Researcher: The target is a DUF397 domain-containing protein from Nocardia, possibly just one domain of it, and the binder is a nanobody.

Target sequence: MRSKWFKSSFSGSEHTCVEVRFAGDLVLVRDSKYLRDASNDPAAQPVIEVAAELWQVFLDLATGVEQGVFDGVPSVEVKGDGRVVLRAEDGTVLAYTSGEWDAFIAGIRSAEFCLVA

Starting nanobody: QVQLVESGGGLVQAGDSLRLSCAASGRKYDFYASGWFRQAPGKERERVASIELPGRRTDYADSVKGRFTISRDNAKRTLYLQMNTLKPEDTAVYYCAARASLRKIYWGQGTQVTVSS

A model of the two together, with the target as the first chain:
Amino acid sequence: MRSKWFKSSFSGSEHTCVEVRFAGDLVLVRDSKYLRDASNDPAAQPVIEVAAELWQVFLDLATGVEQGVFDGVPSVEVKGDGRVVLRAEDGTVLAYTSGEWDAFIAGIRSAEFCLVA
Amino acid sequence: QVQLVESGGGLVQAGDSLRLSCAASGRKYDFYASGWFRQAPGKERERVASIELPGRRTDYADSVKGRFTISRDNAKRTLYLQMNTLKPEDTAVYYCAARASLRKIYWGQGTQVTVSS
Repeated sequence: MRSKWFKSSFSGSEHTCVEVRFAGDLVLVRDSKYLRDASNDPAAQPVIEVAAELWQVFLDLATGVEQGVFDGVPSVEVKGDGRVVLRAEDGTVLAYTSGEWDAFIAGIRSAEFCLVA
Repeated sequence: QVQLVESGGGLVQAGDSLRLSCAASGRKYDFYASGWFRQAPGKERERVASIELPGRRTDYADSVKGRFTISRDNAKRTLYLQMNTLKPEDTAVYYCAARASLRKIYWGQGTQVTVSS
């Protein structure tokens, strides 16, 4: 059970990262970098929500196992320099460095982000 | 507006093969579940084959296992049903169905398949 925010074990303790939280019927995704800027309002931190039943589709998009645009699943755009942008249908955007994303992918491949039945 | 159009039905003899196609138009999102259903006169509509995300998992009715193959061509946005070794009991109207959202299933109008002995 992962009811608190967690990150890939491949993320360093001092590095910014993809953070994930399992919240019942939803999986929440955020960027740990947001709060490192003291000018950012913690109450306004962007969070992308994915229905639990669609979470594995998102993980498959993230790893490249699946391709396409799916209702209720954020798009994953890999830039030419390796940065990654997630875009939710409501316009919420999360941007990650290649290092942050690579750690997330390694976590996916080590089954760290699976929803267990 | 999503519209599904089946084609490829017709009259064939027992033992013949047919390939049904289902073309989708007007859609914004890719389908994460698709399938073929059939209904013979006086009978309930039954699932014949499905392909679902995650993993593009296929499932078949027992009566068609080993004879029918469902597939997708993502580039053409077309769902197929390859029907080999057709039998008179395969005679039915065949419908494609697809889900692009959690709450809505789209149905085609159907194509007749008639298998004479």

Where is the site?

Modeller: It spans the target's helical E53, L54, Q56, V57 and D60, strand residue A51, and loop residues E66, G68 to D71 and E89, mixing hydrophobic and acidic side chains. Numbering is sequential along each chain, not by an antibody scheme. All structures and binding outcomes here are computed, not measured.

Researcher: The first step is Y29V/D30E/G55E. In the binder's CDR1, Y29 lies against target V69, F70, D71 and E89, while D30 touches F70 and hydrogen-bonds to V69's backbone. G55, in CDR2, grazes target D60. Better, worse or equivalent?

Modeller: A far worse predicted binder, with no reliable pose. Losing the ring and adding acids near an acidic surface could both hurt.

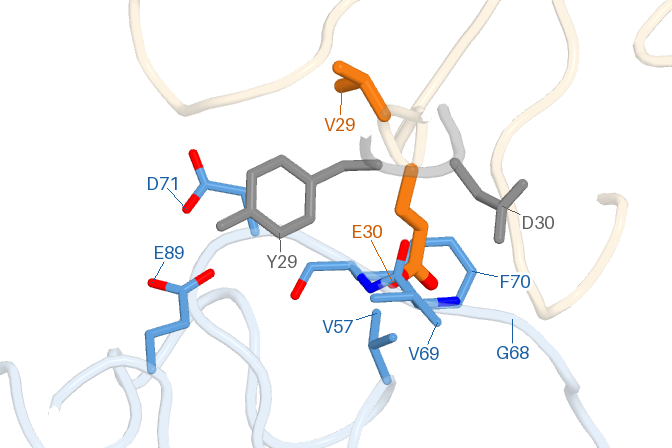
Y29V/D30E is overlaid on the parent's pose near target V69, F70 and E89, with old side chains gray, new ones orange and target residues blue. Throughout, dashed lines are the polar contacts of just the one model drawn; the text counts only contacts that most of the models share.

Researcher: D30N/L53W changes that hydrogen-bonding aspartate and a CDR2 leucine resting on target E66 and F70. Is it a stronger binder?

Modeller: No, it is predicted to be much weaker, and its placement is uncertain. Tryptophan may be too bulky, though asparagine could also contribute.

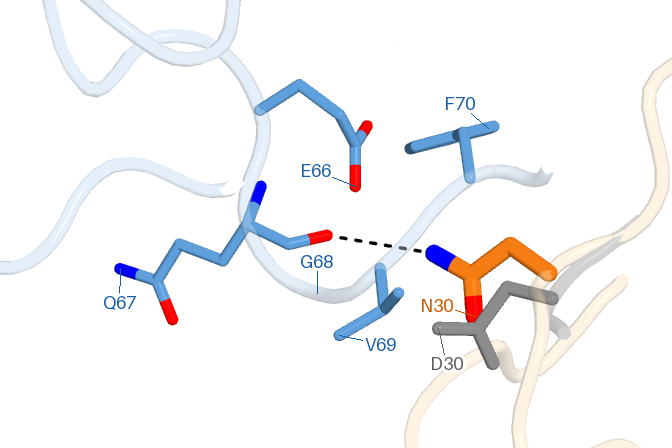
D30N is shown beside target G68, V69 and F70.

Researcher: Y29H/D30Y/L102Y alters the same CDR1 pair, plus a CDR3 leucine touching target E53. Verdict?

Modeller: Severely detrimental in the prediction, leaving no trustworthy pose. A ring at binder position 30 might crowd the close approach to the target's backbone.

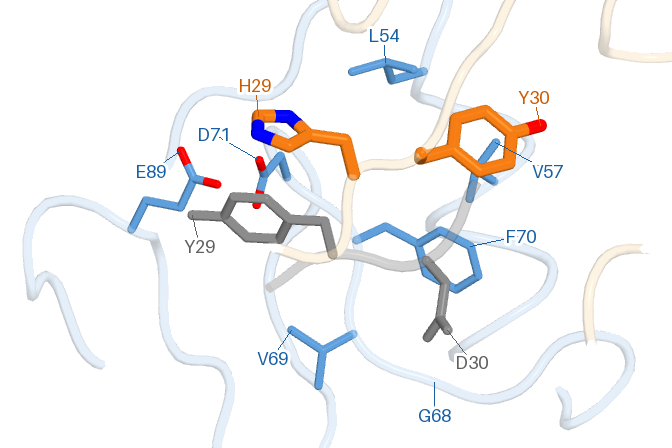
Y29H/D30Y appears with target V69, F70, D71 and E89.

Researcher: Binder Y32, in CDR1, leans on target L54 and F70, and G55 skims D60. True or false: with Y32L/G55N, the nanobody binds less well than the parent sequence.

Modeller: False; it is predicted to bind better and becomes the parent sequence. L32 keeps both partners and N55 still only skims target D60, while binder Y29 loses its packing against E89. Leucine may fit the hydrophobic patch more neatly, but neither swap is isolated.

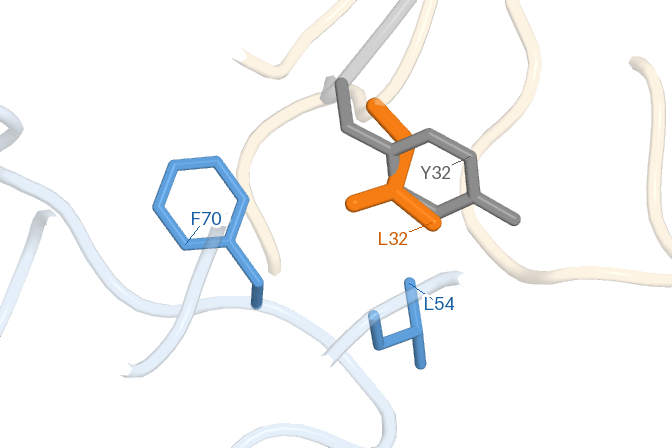
Y32L is shown against target L54 and F70.

Researcher: Binder K28 has no consistent contact, and L102 now touches target E53 and L54. Does K28Y/L102M leave binding unchanged?

Modeller: No, predicted binding drops sharply. Y28 just brushes target V69, and M102 keeps E53 but loses L54. That lost hydrophobic contact may be part of the cost.

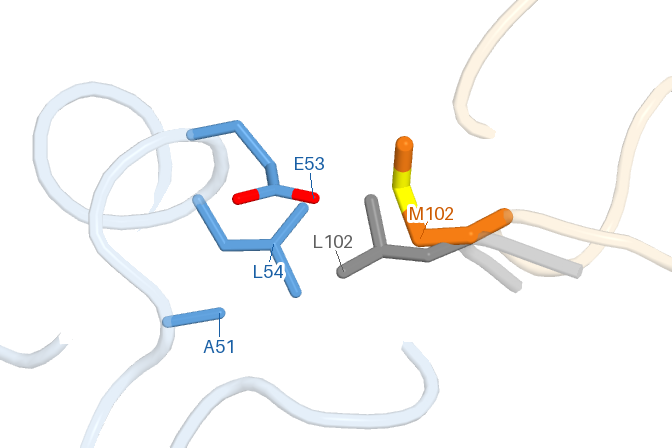
L102M appears near target A51, E53 and L54.

Researcher: Binder P54 sits against target Q56, R56 forms a salt bridge with E66, and L102 meets E53 and L54. What does P54A/R56Y/L102K do?

Modeller: It greatly weakens predicted binding, and no dependable pose emerges. Losing a rigid proline, a charge pair and a hydrophobic side chain together offers several possible causes.

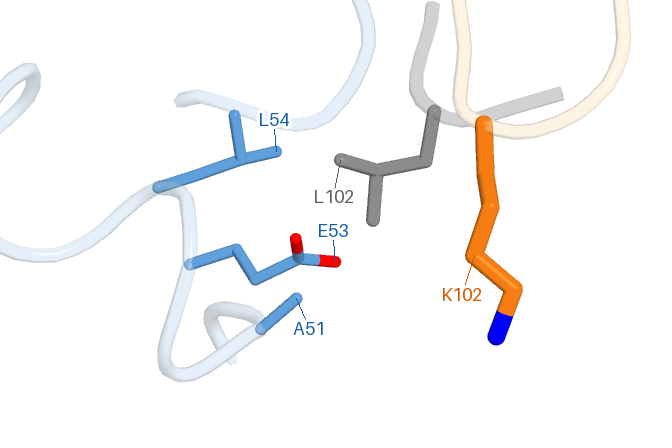
L102K is overlaid on the parent's pose beside target E53 and L54.

Researcher: Binder R27 lacks a stable contact, Y29 lies on target V69, F70 and D71 and hydrogen-bonds to E89, and A100 grazes D71. How does R27H/Y29R/A100V compare?

Modeller: It is a better predicted binder and becomes the parent sequence. R29 gives up target F70 but packs against V69, D71 and E89, forming salt bridges with both acids. H27 and V100 only brush D71. Binder D30 gains target G68 and L53 gains V57, while S101 eases off D71. The charge pairing plausibly helps, though all three swaps arrive together.

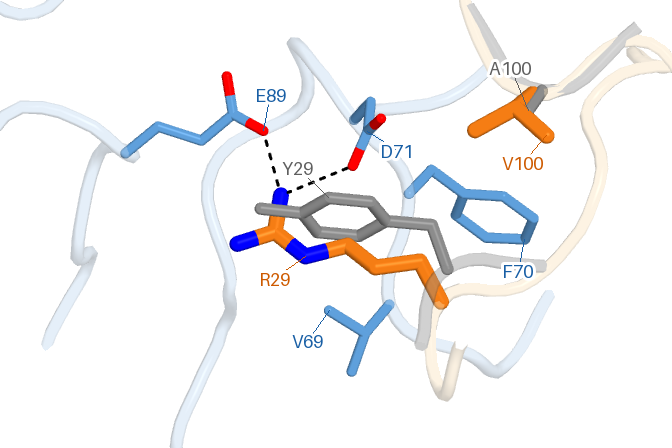
Y29R/A100V is shown with target V69, F70, D71 and E89.

Researcher: Binder D30 now touches target G68 and F70 and bonds to V69, while L53 spans V57, E66 and F70. Is D30S/L53N stronger?

Modeller: No, far weaker by prediction, with an unresolved pose. Polar asparagine probably suits the valine and phenylalanine poorly.

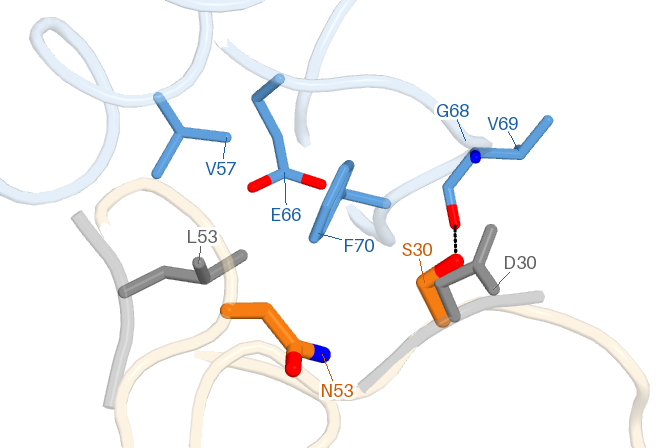
D30S/L53N appears beside target V57, E66, V69 and F70.

Researcher: L32I/L53P replaces both binder leucines that rest on target F70. Verdict?

Modeller: Strongly detrimental to predicted binding, with no convincing pose. Isoleucine branches closer to the backbone and proline constrains the loop, so hydrophobicity without the shape may be insufficient.

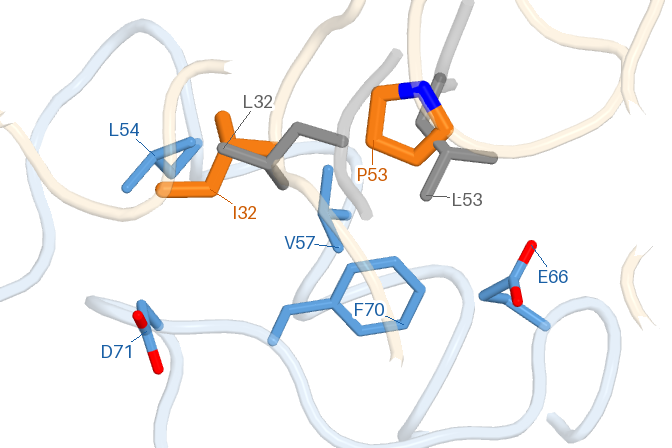
L32I/L53P is shown around target L54, V57 and F70.

Researcher: Binder S101 hardly reaches target D71, and L102 contacts E53 and L54. True or false: S101D/L102S binds less well.

Modeller: True, much less well in the model, which cannot place it reliably. An acid near target D71 might be repelled, and serine offers little hydrophobic surface.

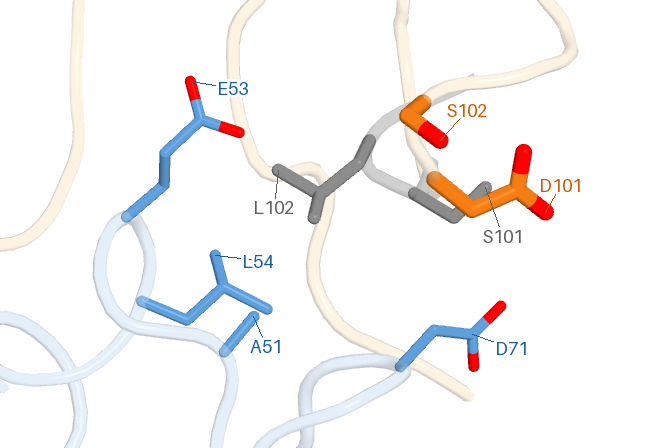
S101D/L102S is overlaid on the parent's pose near target E53, L54 and D71.

Researcher: L53G/V100L changes the binder leucine spanning target V57, E66 and F70, and the valine grazing D71. Is binding unchanged?

Modeller: No, predicted binding falls steeply and the pose is uncertain. Glycine presumably leaves a gap, though the larger L100 may matter too.

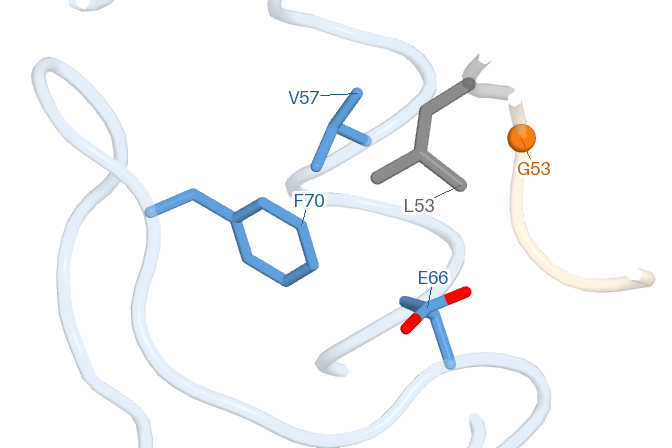
L53G appears with target V57, E66 and F70.

Researcher: Binder D30 bonds to target V69, and R56 pairs with E66. What does D30L/R56K do?

Modeller: It weakens predicted binding greatly, leaving no credible pose. Lysine keeps the charge, but leucine's side chain cannot hydrogen-bond, which may be the larger loss.

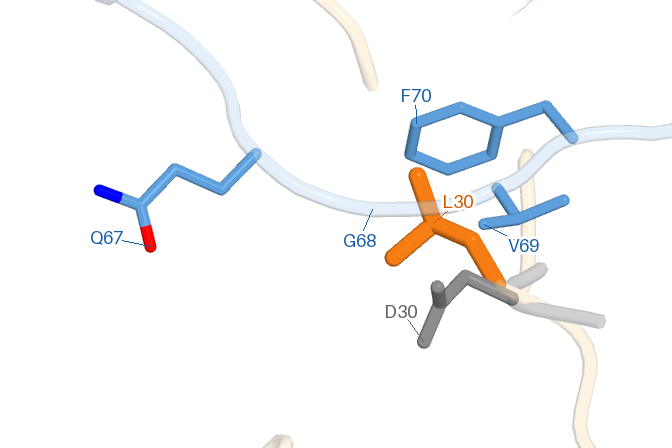
D30L is overlaid on the parent's pose beside target G68, V69 and F70.

Researcher: Binder F31 only brushes target F70, which L53 presses against. Is F31S/L53V better, worse or equivalent?

Modeller: Far worse as modelled, without a settled pose. Valine may be too short, and F31 could support its own loop in ways these contacts miss.

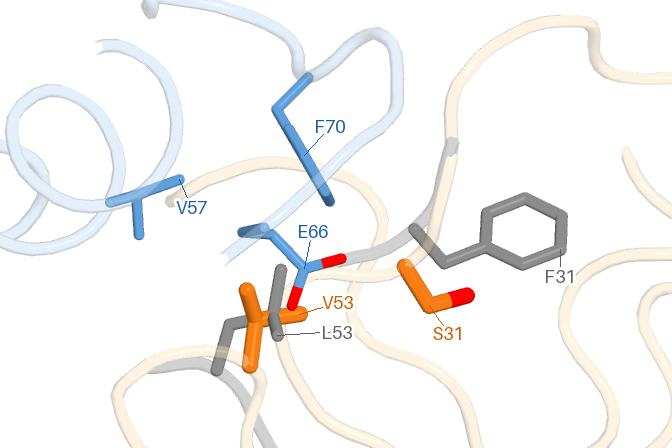
F31S/L53V is shown near target V57, E66 and F70.

Researcher: Binder R29 pairs with target D71 and E89, N55 skims D60, and R56 pairs with E66. Is R29S/N55G/R56D stronger?

Modeller: No, it is expected to be much weaker, and its pose is unreliable. Both arginines go, and D56 would probably repel target E66.

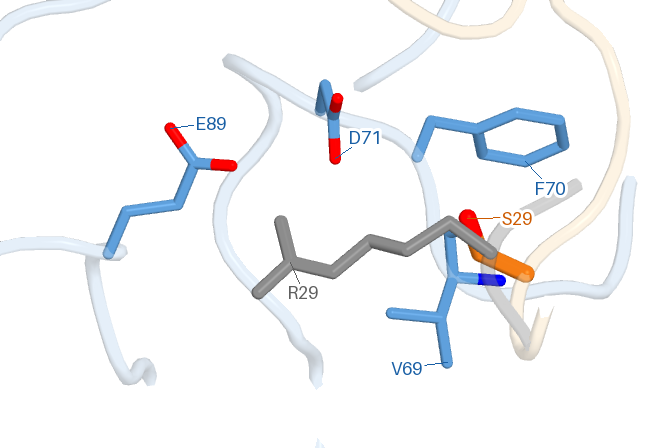
R29S is overlaid on the parent's pose near target D71 and E89.

Researcher: D30S/L53W revisits the binder residues bonding to target V69 and covering V57 and F70. Verdict?

Modeller: Heavily detrimental in the prediction, with no clear placement. Both tryptophan variants fare alike, consistent with limited room, although both also replace D30.

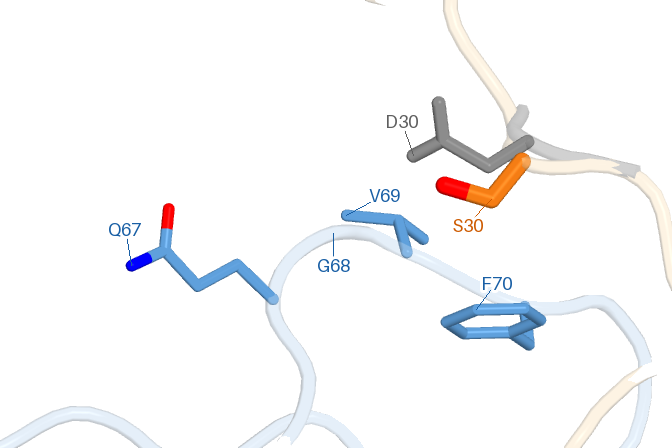
D30S appears beside target G68, V69 and F70.

Researcher: R29Q/R56L replaces only the binder arginines paired with target D71, E89 and E66. True or false: it binds less well.

Modeller: True, predicted binding is far poorer and the pose doubtful. Neutral side chains cannot form salt bridges, suggesting that at least one arginine matters.

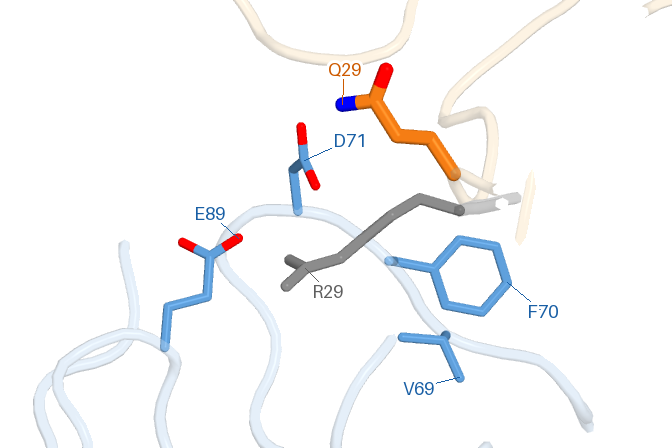
R29Q is overlaid on the parent's pose beside target D71 and E89.

Researcher: Binder D30 contacts target G68, V69 and F70, while S101 grazes D71. Does D30S/S101T leave binding unchanged?

Modeller: No, predicted binding goes down, though less drastically. S30 keeps the hydrogen bonds to target V69 and the F70 contact but loses G68, and T101 settles against D71. Binder R29 stops packing against target E89, and L53 and P54 lose V57. Since serine can preserve those bonds, the steeper losses with D30S probably owe much to the accompanying L53 swaps.

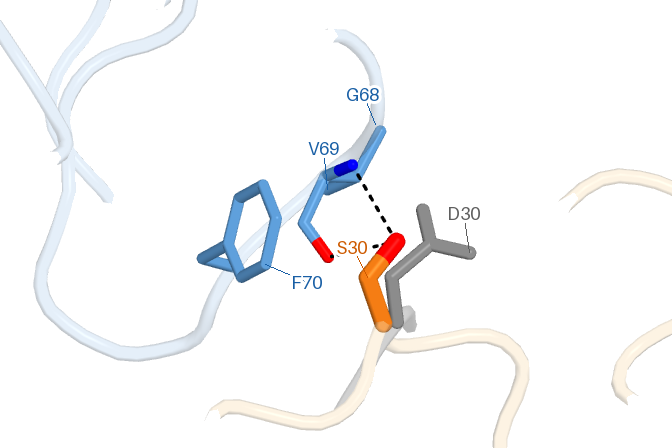
D30S is shown with target G68, V69 and F70.

Researcher: Binder P54 rests on target Q56 and V57, and S101 skims D71. What does P54L/S101A do?

Modeller: It sharply weakens predicted binding, with no dependable pose. Proline may hold CDR2 in shape against the target helix, but its role is not isolated.

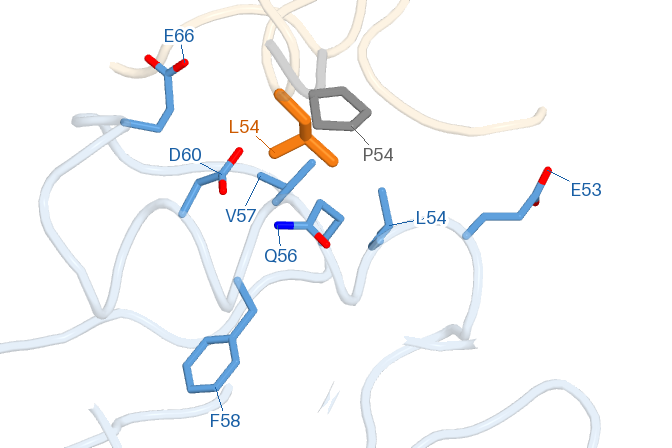
P54L is overlaid on the parent's pose near target Q56, V57 and D60.

Researcher: Which design is best overall?

Modeller: The one carrying R27H/Y29R/Y32L/G55N/A100V. It is predicted to bind better than the start, with moderate confidence in its interface.

Final sequence: QVQLVESGGGLVQAGDSLRLSCAASGHKRDFLASGWFRQAPGKERERVASIELPNRRTDYADSVKGRFTISRDNAKRTLYLQMNTLKPEDTAVYYCAARVSLRKIYWGQGTQVTVSS

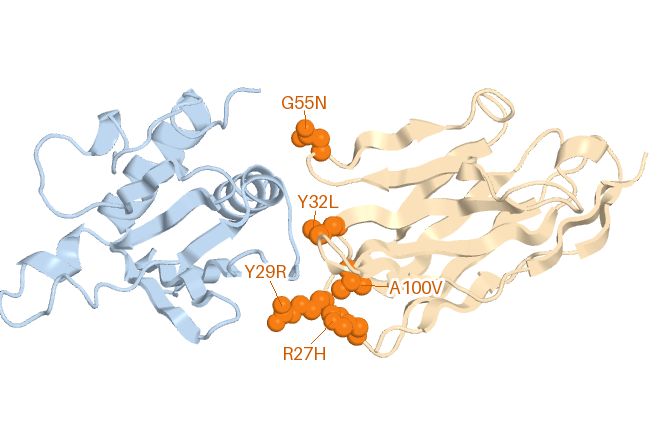
The final complex shows the target in pale blue, the binder in pale orange and the side chains differing from the start as orange spheres.

Researcher: What does this target want from a binder?

Modeller: The predictions favor hydrophobic packing flanked by positive charge. Binder leucines at 32, 53 and 102 cover target L54, V57 and F70, with proline at 54 against Q56 and V57. Arginine at binder position 29 pairs with target D71 and E89, and arginine at 56 with E66. Position 30 suits a short hydrogen-bonding side chain, preferably aspartate, against the backbone of target V69.

They disfavor resizing L53 or making it polar, replacing P54 or L102, enlarging residue 30, removing the interface arginines, and adding acids near the target's own. Every step combines swaps, so each individual preference remains an inference.